An arginine projects from a strand of ribosomal protein S18-alanine N-acetyltransferase, from the Asgard group, setting a positive charge amid a site rich in aromatic side chains. This enzyme is the target, and the binder is a nanobody of 122 residues. Every structure described here, and every judgment that a mutation strengthens, weakens or preserves binding, comes from computation rather than measurement.

Target sequence: MSSTLLIRQAEISDIKQIMKINKLCLPENYSFDFFYHILSNYAEACAVAIEEEEIIGYVLSRIEKTFVSLIGIPNLKGHIISIAVLPEFRRKNVGYKLMKFVMKRMINKGITTIYLEVRKSNHPAIELYKKLNYNFKRQVENYYRDGEAALIMEWKKQLTK

Starting nanobody, numbered sequentially along its chain: QVQLQESGGGLVQAGGSLRLSCAVSGSGFDLMTLGWYRQAPGKQREFVASISFGNKIKYRDSVKGRFTISRDNAKNTVYLQMNSLKPEDTAVYYCNALLNWNPARRNPENYWGQGTQVTVSS

A model of the two together, with the target as the first chain:
């Protein structure tokens, strides 16, 4: 029988499986408290990919408030924190679908800018983000503990007015 | 660009109370560990209290039970309620913000306010 991929909003009960995938796939291993914080506050910007009742990938995002002055109305930006897909499932565009799912939800809530950090050497991830219309914004030297630079990439909605 | 602005300092008699506030502009507040440090004349800056993005709280032993740190993520503000003040609490109090959520980051961003004077008279 052909497998059916499901993308849905992430839930607190998914944390253990998300942490497992994070540890298997990425060097950036966040604490349980961090995952709990993100899912408690930003679940609408977080998703899991499911195949055959198993979580095979995730994306975590947050909606960041930015104050341009000490008193003022904040600007809101989307921030993609972490995305991973189990290696054996990468041939199905799972990462792309996860990103589209959370980006659509953030855009529907009025977000017009979404940004992320990516290792300069992570060419597959950079190509995924370019496909999603993220553009290079800047490079931050010595961002990661091993000395690698991060690229900051940003998606911006085209304004109609 | 993150900027921190403290307020609420002043002169108070021993046994009195003050509430310090620190407004944080820019971005990243929801992922910051926020804290208060103090420096009396001729002394090194010392830790007073901190609160993580997950609301884990730490206090210097000498202020436990008298000071309370809190944060308001809707207003991007951290507070220090100081009760039962003693002359020994006299210092410039500095707000601190540490953007330390990312364990892979070599040098987490660390921001300081300019400080607010607290003077406790006998």
């Amino acid at each position: 029988m052909s497998s059916t991929l499901l993308i849905r909003q992430a839930e607190i009960s998914d944390i253990k499986q998300i942490m497992k995938i994070n540890k298997l796939c990425l060097p950036e291993n966040y604490s349980f408290d961090f995952f709990y914080h993100i899912l408690s506050n930003y679940a609408e910007a977080c998703a899991v990919a499911i195949e055959e009742e198993e979580i095979i990938g995730y994306v975590l995002s947050r909606i960041e408030k930015t104050f341009v002055s000490l008193i003022g109305i904040p600007n809101l930006k989307g921030h993609i924190i972490s995305i991973a897909v189990l290696p054996e499932f990468r041939r199905k565009n799972v990462g792309y679908k996860l990103m589209k799912f959370v980006m659509k939800r953030m855009i529907n809530k009025g977000i017009t800018t979404i940004y992320l950090e990516v290792r300069k050497s992570n060419h597959p991830a950079i190509e995924l983000y370019k496909k999603l219309n993220y553009n290079f914004k800047r490079q931050v030297e010595n961002y990661y503990r091993d000395g690698e630079a991060a690229l900051i990439m940003e998606w911006k909605k085209q304004l109609t007015k | 660009q993150v900027q921190l602005q403290e307020s609420g300092g002043g002169l108070v008699q021993a046994g009195g109370s003050l509430r310090l506030s620190c407004a944080v502009s820019g971005s990243g507040f929801d992922l910051m560990t926020l804290g208060w440090y103090r420096q009396a004349p001729g002394k090194q800056r010392e830790f007073v209290a901190s609160i993580s993005f997950g609301n884990k709280i730490k206090y210097r032993d000498s202020v436990k039970g008298r000071f309370t740190i809190s944060r308001d993520n809707a207003k991007n503000t951290v507070y220090l309620q100081m009760n039962s003040l003693k002359p020994e609490d006299t210092a410039v109090y500095y707000c601190n913000a540490l953007l330390n959520w990312n364990p892979a980051r070599r040098n987490p961003e660390n921001y300081w306010g300019q400080g607010t004077q607290v003077t406790v008279s006998s």

At the start, the binder's CDR1 meets that arginine, target R62, and CDR2 lies against the helix bearing target F34 and H37. CDR3 reaches the target loops around Y30 and R145.

The first design carries G28H, at a CDR1 glycine that only grazes target R62, E64 and K65. The variant's predicted grip on the target tightens. The histidine forms a hydrogen bond with target E64, and binder D30 gains one with target H37, although a backbone bond to target F67 is lost. A polar side chain probably makes use of a partner that glycine cannot reach. G28H is carried forward.

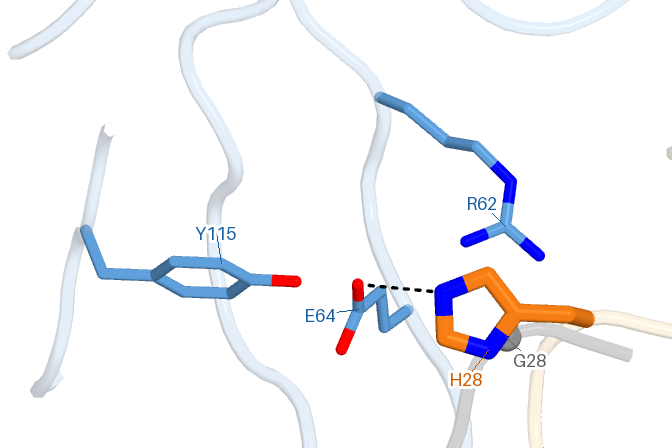
G28H beside target R62, E64 and Y115, with the old residue in gray, the new one in orange and the target's residues in blue. Each close-up shows one of several predicted models, with close polar atoms joined by dashes; the text goes by what most predictions agree on, which may be fewer bonds.

The next design adds T33D in CDR1 and L98I in CDR3, replacing residues with no steady hold on the target. Our model estimates that the pair boosts binding. Neither new residue makes a lasting contact, and binder R106 loses a backbone bond to target Y143, so the contacts do not explain the gain. An effect on loop shape is possible, but neither mutation can be credited alone. Both join G28H in the best design so far.

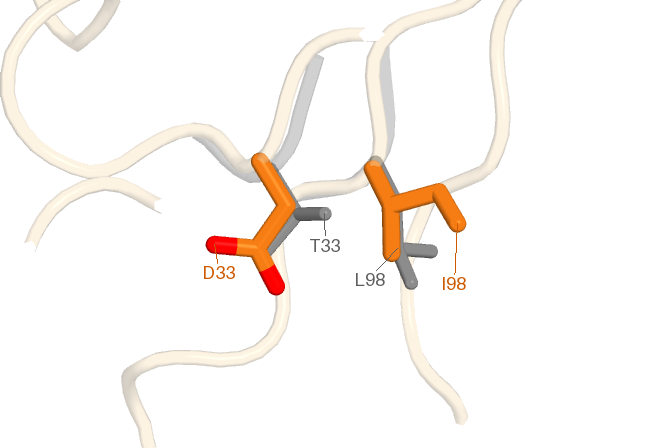
T33D and L98I, with no target residue near enough to be drawn.

I57L and W101A are then made together. Binder I57, in CDR2, has no steady partner, whereas W101, in CDR3, nestles among target Y30, F34, H79 and I81. Once both mutations are made, the binder is expected to grip more loosely than the best design so far. L57 stays out of contact, and A101 reaches only target F34. Lost nonpolar packing is the likely cause, though this design alone cannot separate the mutations. Neither is kept.

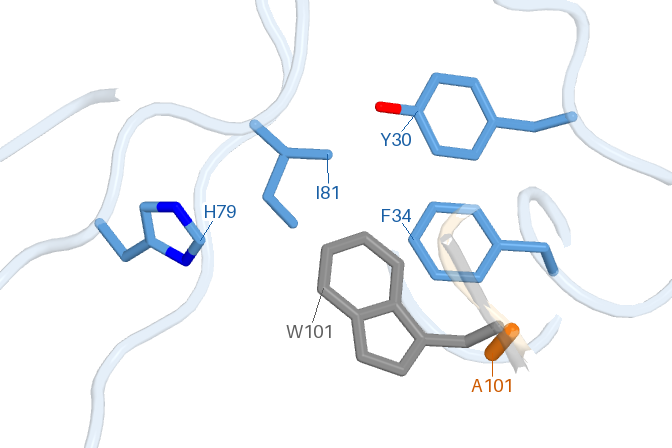
W101A among target Y30, F34, H79 and I81.

G26N and N102V replace a CDR1 glycine that brushes target K65 and a CDR3 asparagine that hydrogen-bonds to target Y143. In predicted binding, the advantage goes to the best design so far. Neither replacement engages the target, and binder P103 lifts away from target E28, N29 and Y30. Valine's side chain cannot supply the hydrogen bond and may unsettle CDR3, though the loss of glycine could also contribute. The pair is dropped.

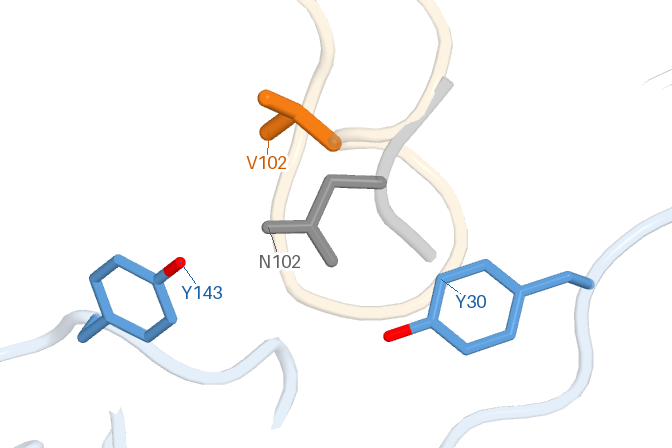
N102V near target Y30 and Y143.

Another design combines H28K with A104Q. The histidine bonds to target E64, while the CDR3 alanine rests against target E28 and Y144 and pairs its backbone with that of target R145. The computed verdict is that binding holds about steady. The lysine makes a salt bridge with target E64 and a hydrogen bond with Y115, but approaches the like charge of R62. The glutamine picks up target P27 while giving up Y144. Gains and costs may cancel, and the best design so far stands.

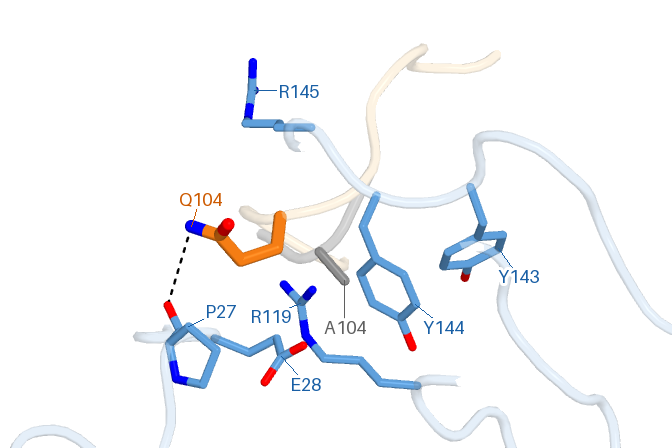
A104Q with target P27, E28, R119, Y143, Y144 and R145.

S27E and P103E introduce two acids. Binder S27 leans on target E64 and bonds through its backbone to R62. Binder P103 lies along target E28, N29 and Y30, with a backbone bond to R145. The modelled grip loosens greatly, and the pair is rejected. The pose shifts, binder E27 sits close to the negative charge of target E64, and E103 retains the backbone bond without the proline's packing. Both repulsion and loss of the ring are plausible causes.

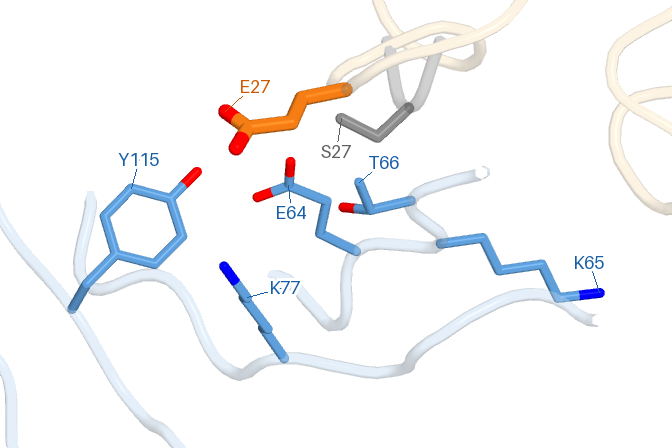
S27E near target E64, K65, T66, K77 and Y115.

W101A is now made alone, removing the indole that touches target Y30, F34, H79 and I81. Our model estimates that it diminishes binding. The alanine meets only target F34, and binder A104 loses its backbone bond to target R145. The cost can now be assigned to this position, where a methyl group apparently cannot span the surfaces that a broad ring joins. Tryptophan stays.

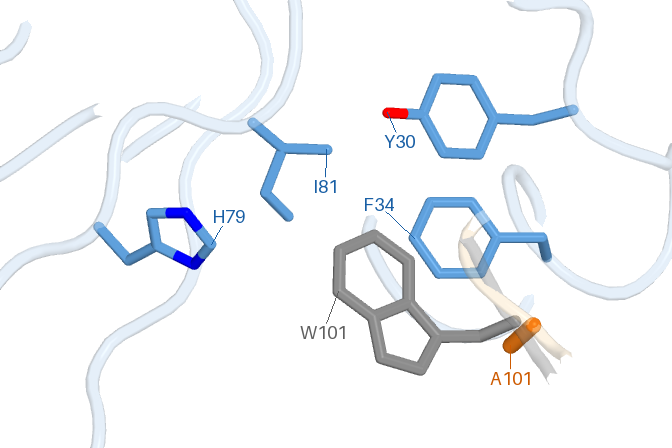
The single mutation W101A, with target Y30, F34, H79 and I81.

I57L is also made alone, at a CDR2 position without a lasting target contact. With this mutation, the binder is predicted to grip about as tightly as the best design so far. Leucine likewise finds no partner, though binder P103 loses its backbone bond to target R145. Exchanging similar nonpolar side chains here seems to matter little, and the mutation is not adopted.

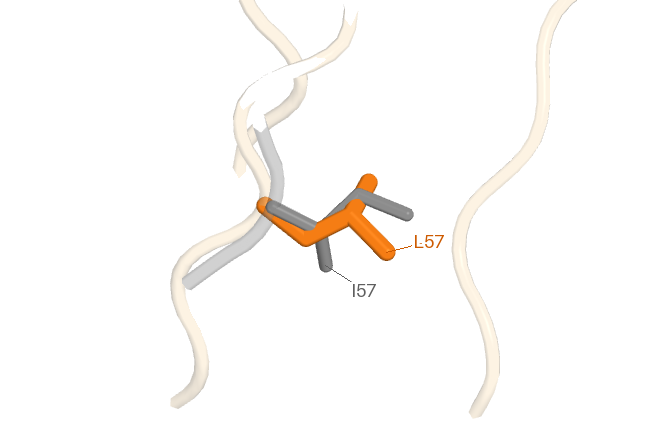
I57L, with no target residue close enough to appear.

N100L changes a CDR3 asparagine that makes no steady contact with the target. Set against this variant, the best design so far has a large advantage in predicted binding. Leucine gains no partner, and neighboring binder W101 parts from target H79. That small change hardly explains so large a loss. The asparagine, which is retained, may help shape the loop that presents the tryptophan.

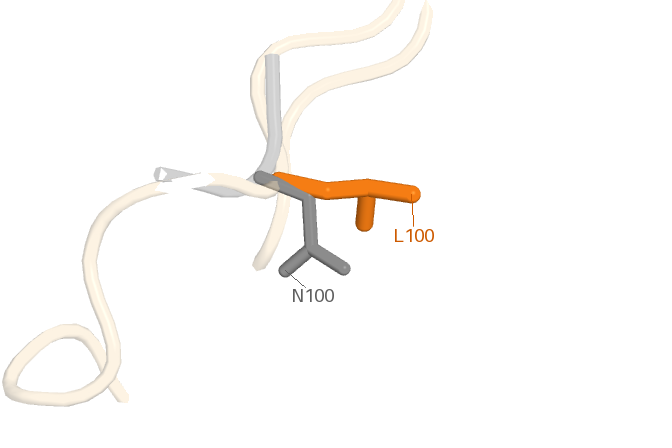
N100L, with no target residue within drawing range.

W101L puts a branched aliphatic side chain where the indole meets target Y30, F34, H79 and I81. The computed verdict is that binding worsens. Leucine touches only target H79, while binder P103 and A104 lose contact with target E28 and Y144, respectively. Since alanine also falls short, the site seems to need the size and flat shape of the ring as well as nonpolar character. The mutation is discarded.

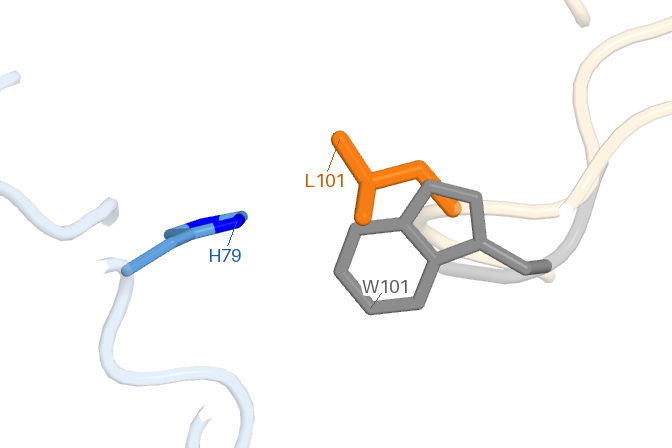
W101L beside target H79, with the old binder laid onto the new pose.

D30E and K56Y alter two charged positions. Binder D30 forms a salt bridge with target R62 and hydrogen bonds with H37 and Y42, while binder K56, in CDR2, pairs with the charge of target D33. The variant's predicted grip loosens. Glutamate keeps the side-chain partners but loses the backbone bond to target H37, and tyrosine trades the salt bridge to target D33 for a hydrogen bond. Either the longer acid or the missing positive charge could be responsible, and neither mutation is retained.

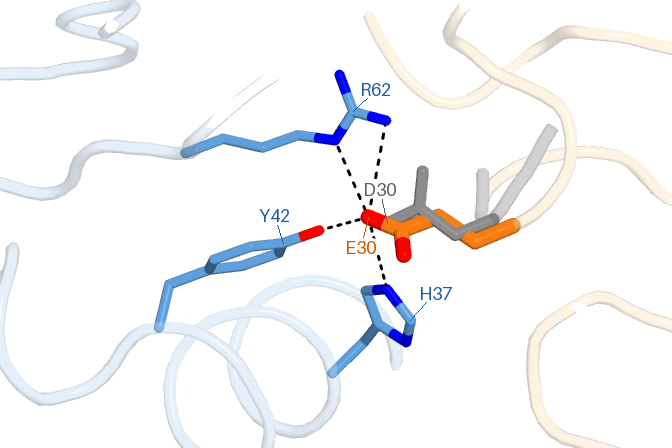
D30E with target H37, Y42 and R62.

F53V replaces the CDR2 ring lying across target D33, F34 and H37. Our model estimates that it sharply diminishes binding. Valine still reaches target F34 and H37 but leaves D33, and the side chain of binder D30 loses its hold on target H37. The larger ring probably both covers the helix and steadies the polar contacts beside it. Phenylalanine remains in place.

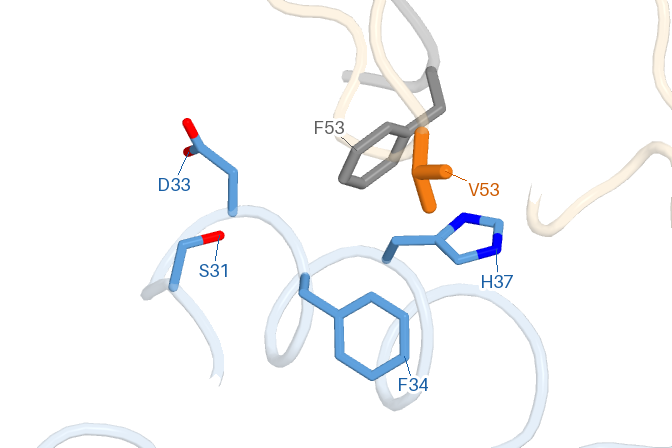
F53V against target S31, D33, F34 and H37.

L31T and W101I change two residues that share target F34. The CDR1 leucine also touches target H37 and R62, and the tryptophan touches target Y30, H79 and I81. Once both mutations are made, the binder is expected to grip far more loosely than the best design so far. Threonine only skims target H37 and R62, isoleucine offers just a backbone bond to R62, and binder D30 loses its salt bridge. Shrinking both side chains likely disrupts the nonpolar center of the interface. The design is set aside.

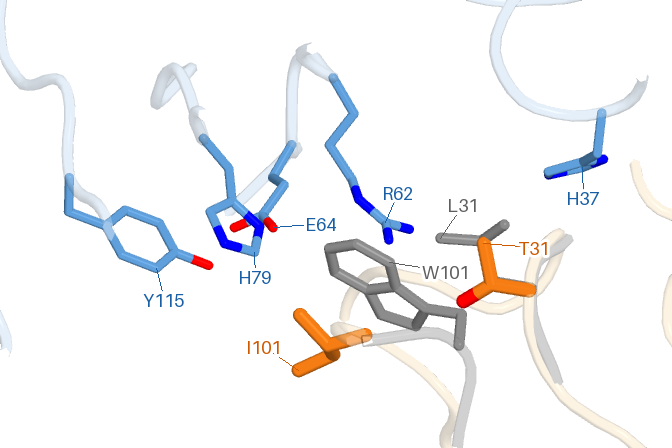
W101I and L31T with target H37, R62, E64, H79 and Y115, the old binder laid onto the new pose.

G26P and N102S return to the glycine that brushes target K65 and the asparagine bonded to target Y143. The comparison of predicted binding favors the best design so far by a wide margin. Proline settles against target T66 and F67, but binder S27 loses its bond to target R62, and the side chain of binder D30 leaves target H37. Serine merely grazes target Y30. As with the earlier pair at these positions, a less flexible CDR1 or the missing asparagine bond may be to blame. Both mutations are dropped.

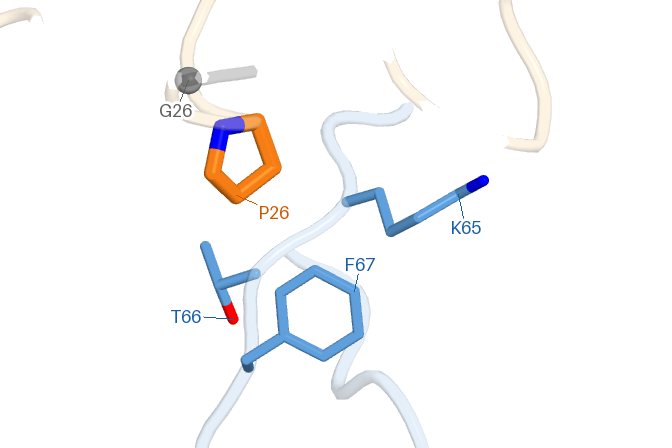
G26P beside target K65, T66 and F67.

S27N and P103G replace the serine touching target R62 and E64 and the proline lying along target E28, N29 and Y30. The computed verdict is that binding worsens greatly. Asparagine gains a hydrogen bond to target E64 but lacks the backbone bond to R62. Glycine keeps only a faint contact with target R145, and binder W101 separates from target Y30. Both designs that remove the proline lose its packing, which suggests that it matters, but each also changes binder S27. Neither mutation goes forward.

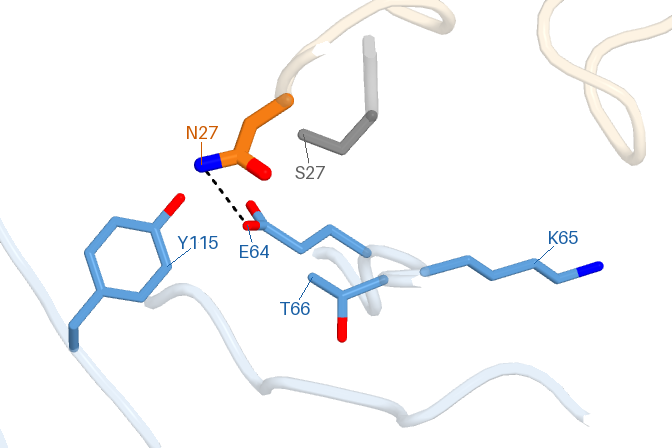
S27N near target E64, K65, T66 and Y115.

D30T and A104K change the aspartate that engages target H37, Y42 and R62 and the alanine tucked against target E28, Y144 and R145. The variant's modelled grip loosens greatly. Threonine hydrogen-bonds to target Y42 and R62 but cannot form the salt bridge. Lysine gains a salt bridge with target E117 and a bond to the backbone of I81, while binder W101 loses target H79. The new contacts may not repay the lost charge pair or the cost of accommodating a long charged chain. The pair is not kept.

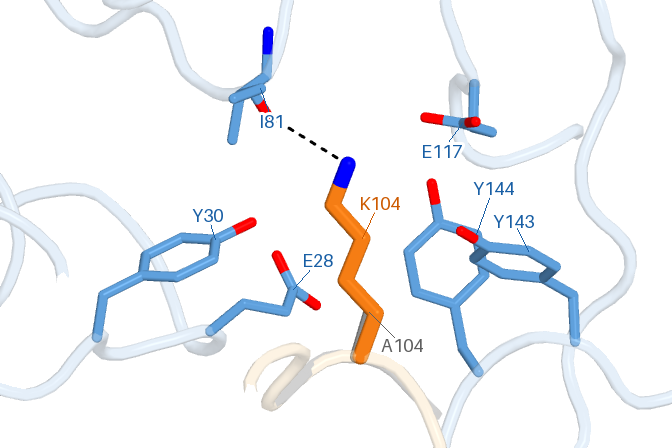
A104K among target E28, Y30, I81, E117, Y143 and Y144.

The best design overall carries G28H, T33D and L98I. It is predicted to bind far better than the starting nanobody, and its interface is modelled with confidence.

Final sequence: QVQLQESGGGLVQAGGSLRLSCAVSGSHFDLMDLGWYRQAPGKQREFVASISFGNKIKYRDSVKGRFTISRDNAKNTVYLQMNSLKPEDTAVYYCNAILNWNPARRNPENYWGQGTQVTVSS

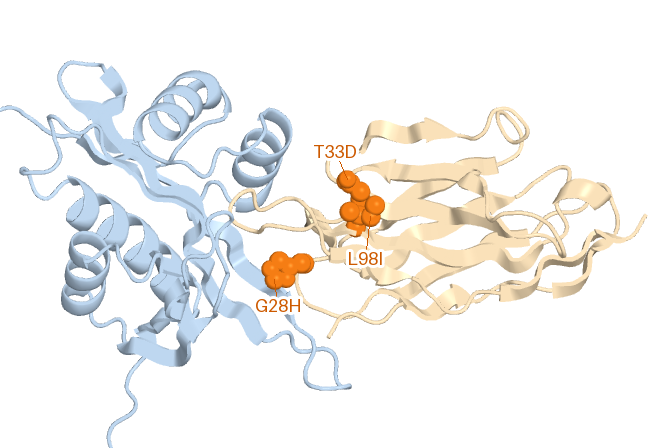
The whole final complex, with the target in pale blue, the binder in pale orange and the side chains that differ from the start as orange spheres.

The predictions favor a binder that surrounds target F34 with large nonpolar side chains: tryptophan at 101 and phenylalanine at 53, both supported by single mutations, and probably leucine at 31. Beside this center, they favor histidine over glycine at binder position 28, within hydrogen-bonding reach of target E64. Evidence from paired mutations also supports keeping binder D30 opposite target R62 and binder K56 opposite target D33.

In the binder's loops, the favored design keeps small residues at 26 and 27, asparagine at 102 for target Y143, and proline and alanine at 103 and 104, whose backbones bond to target R145. Residues without steady contacts count too: the predictions prefer asparagine to leucine at 100, and favor binder D33 together with I98. They argue against shrinking the aromatic side chains and, less certainly, against placing an acid beside target E64 or trading established polar contacts for new ones elsewhere.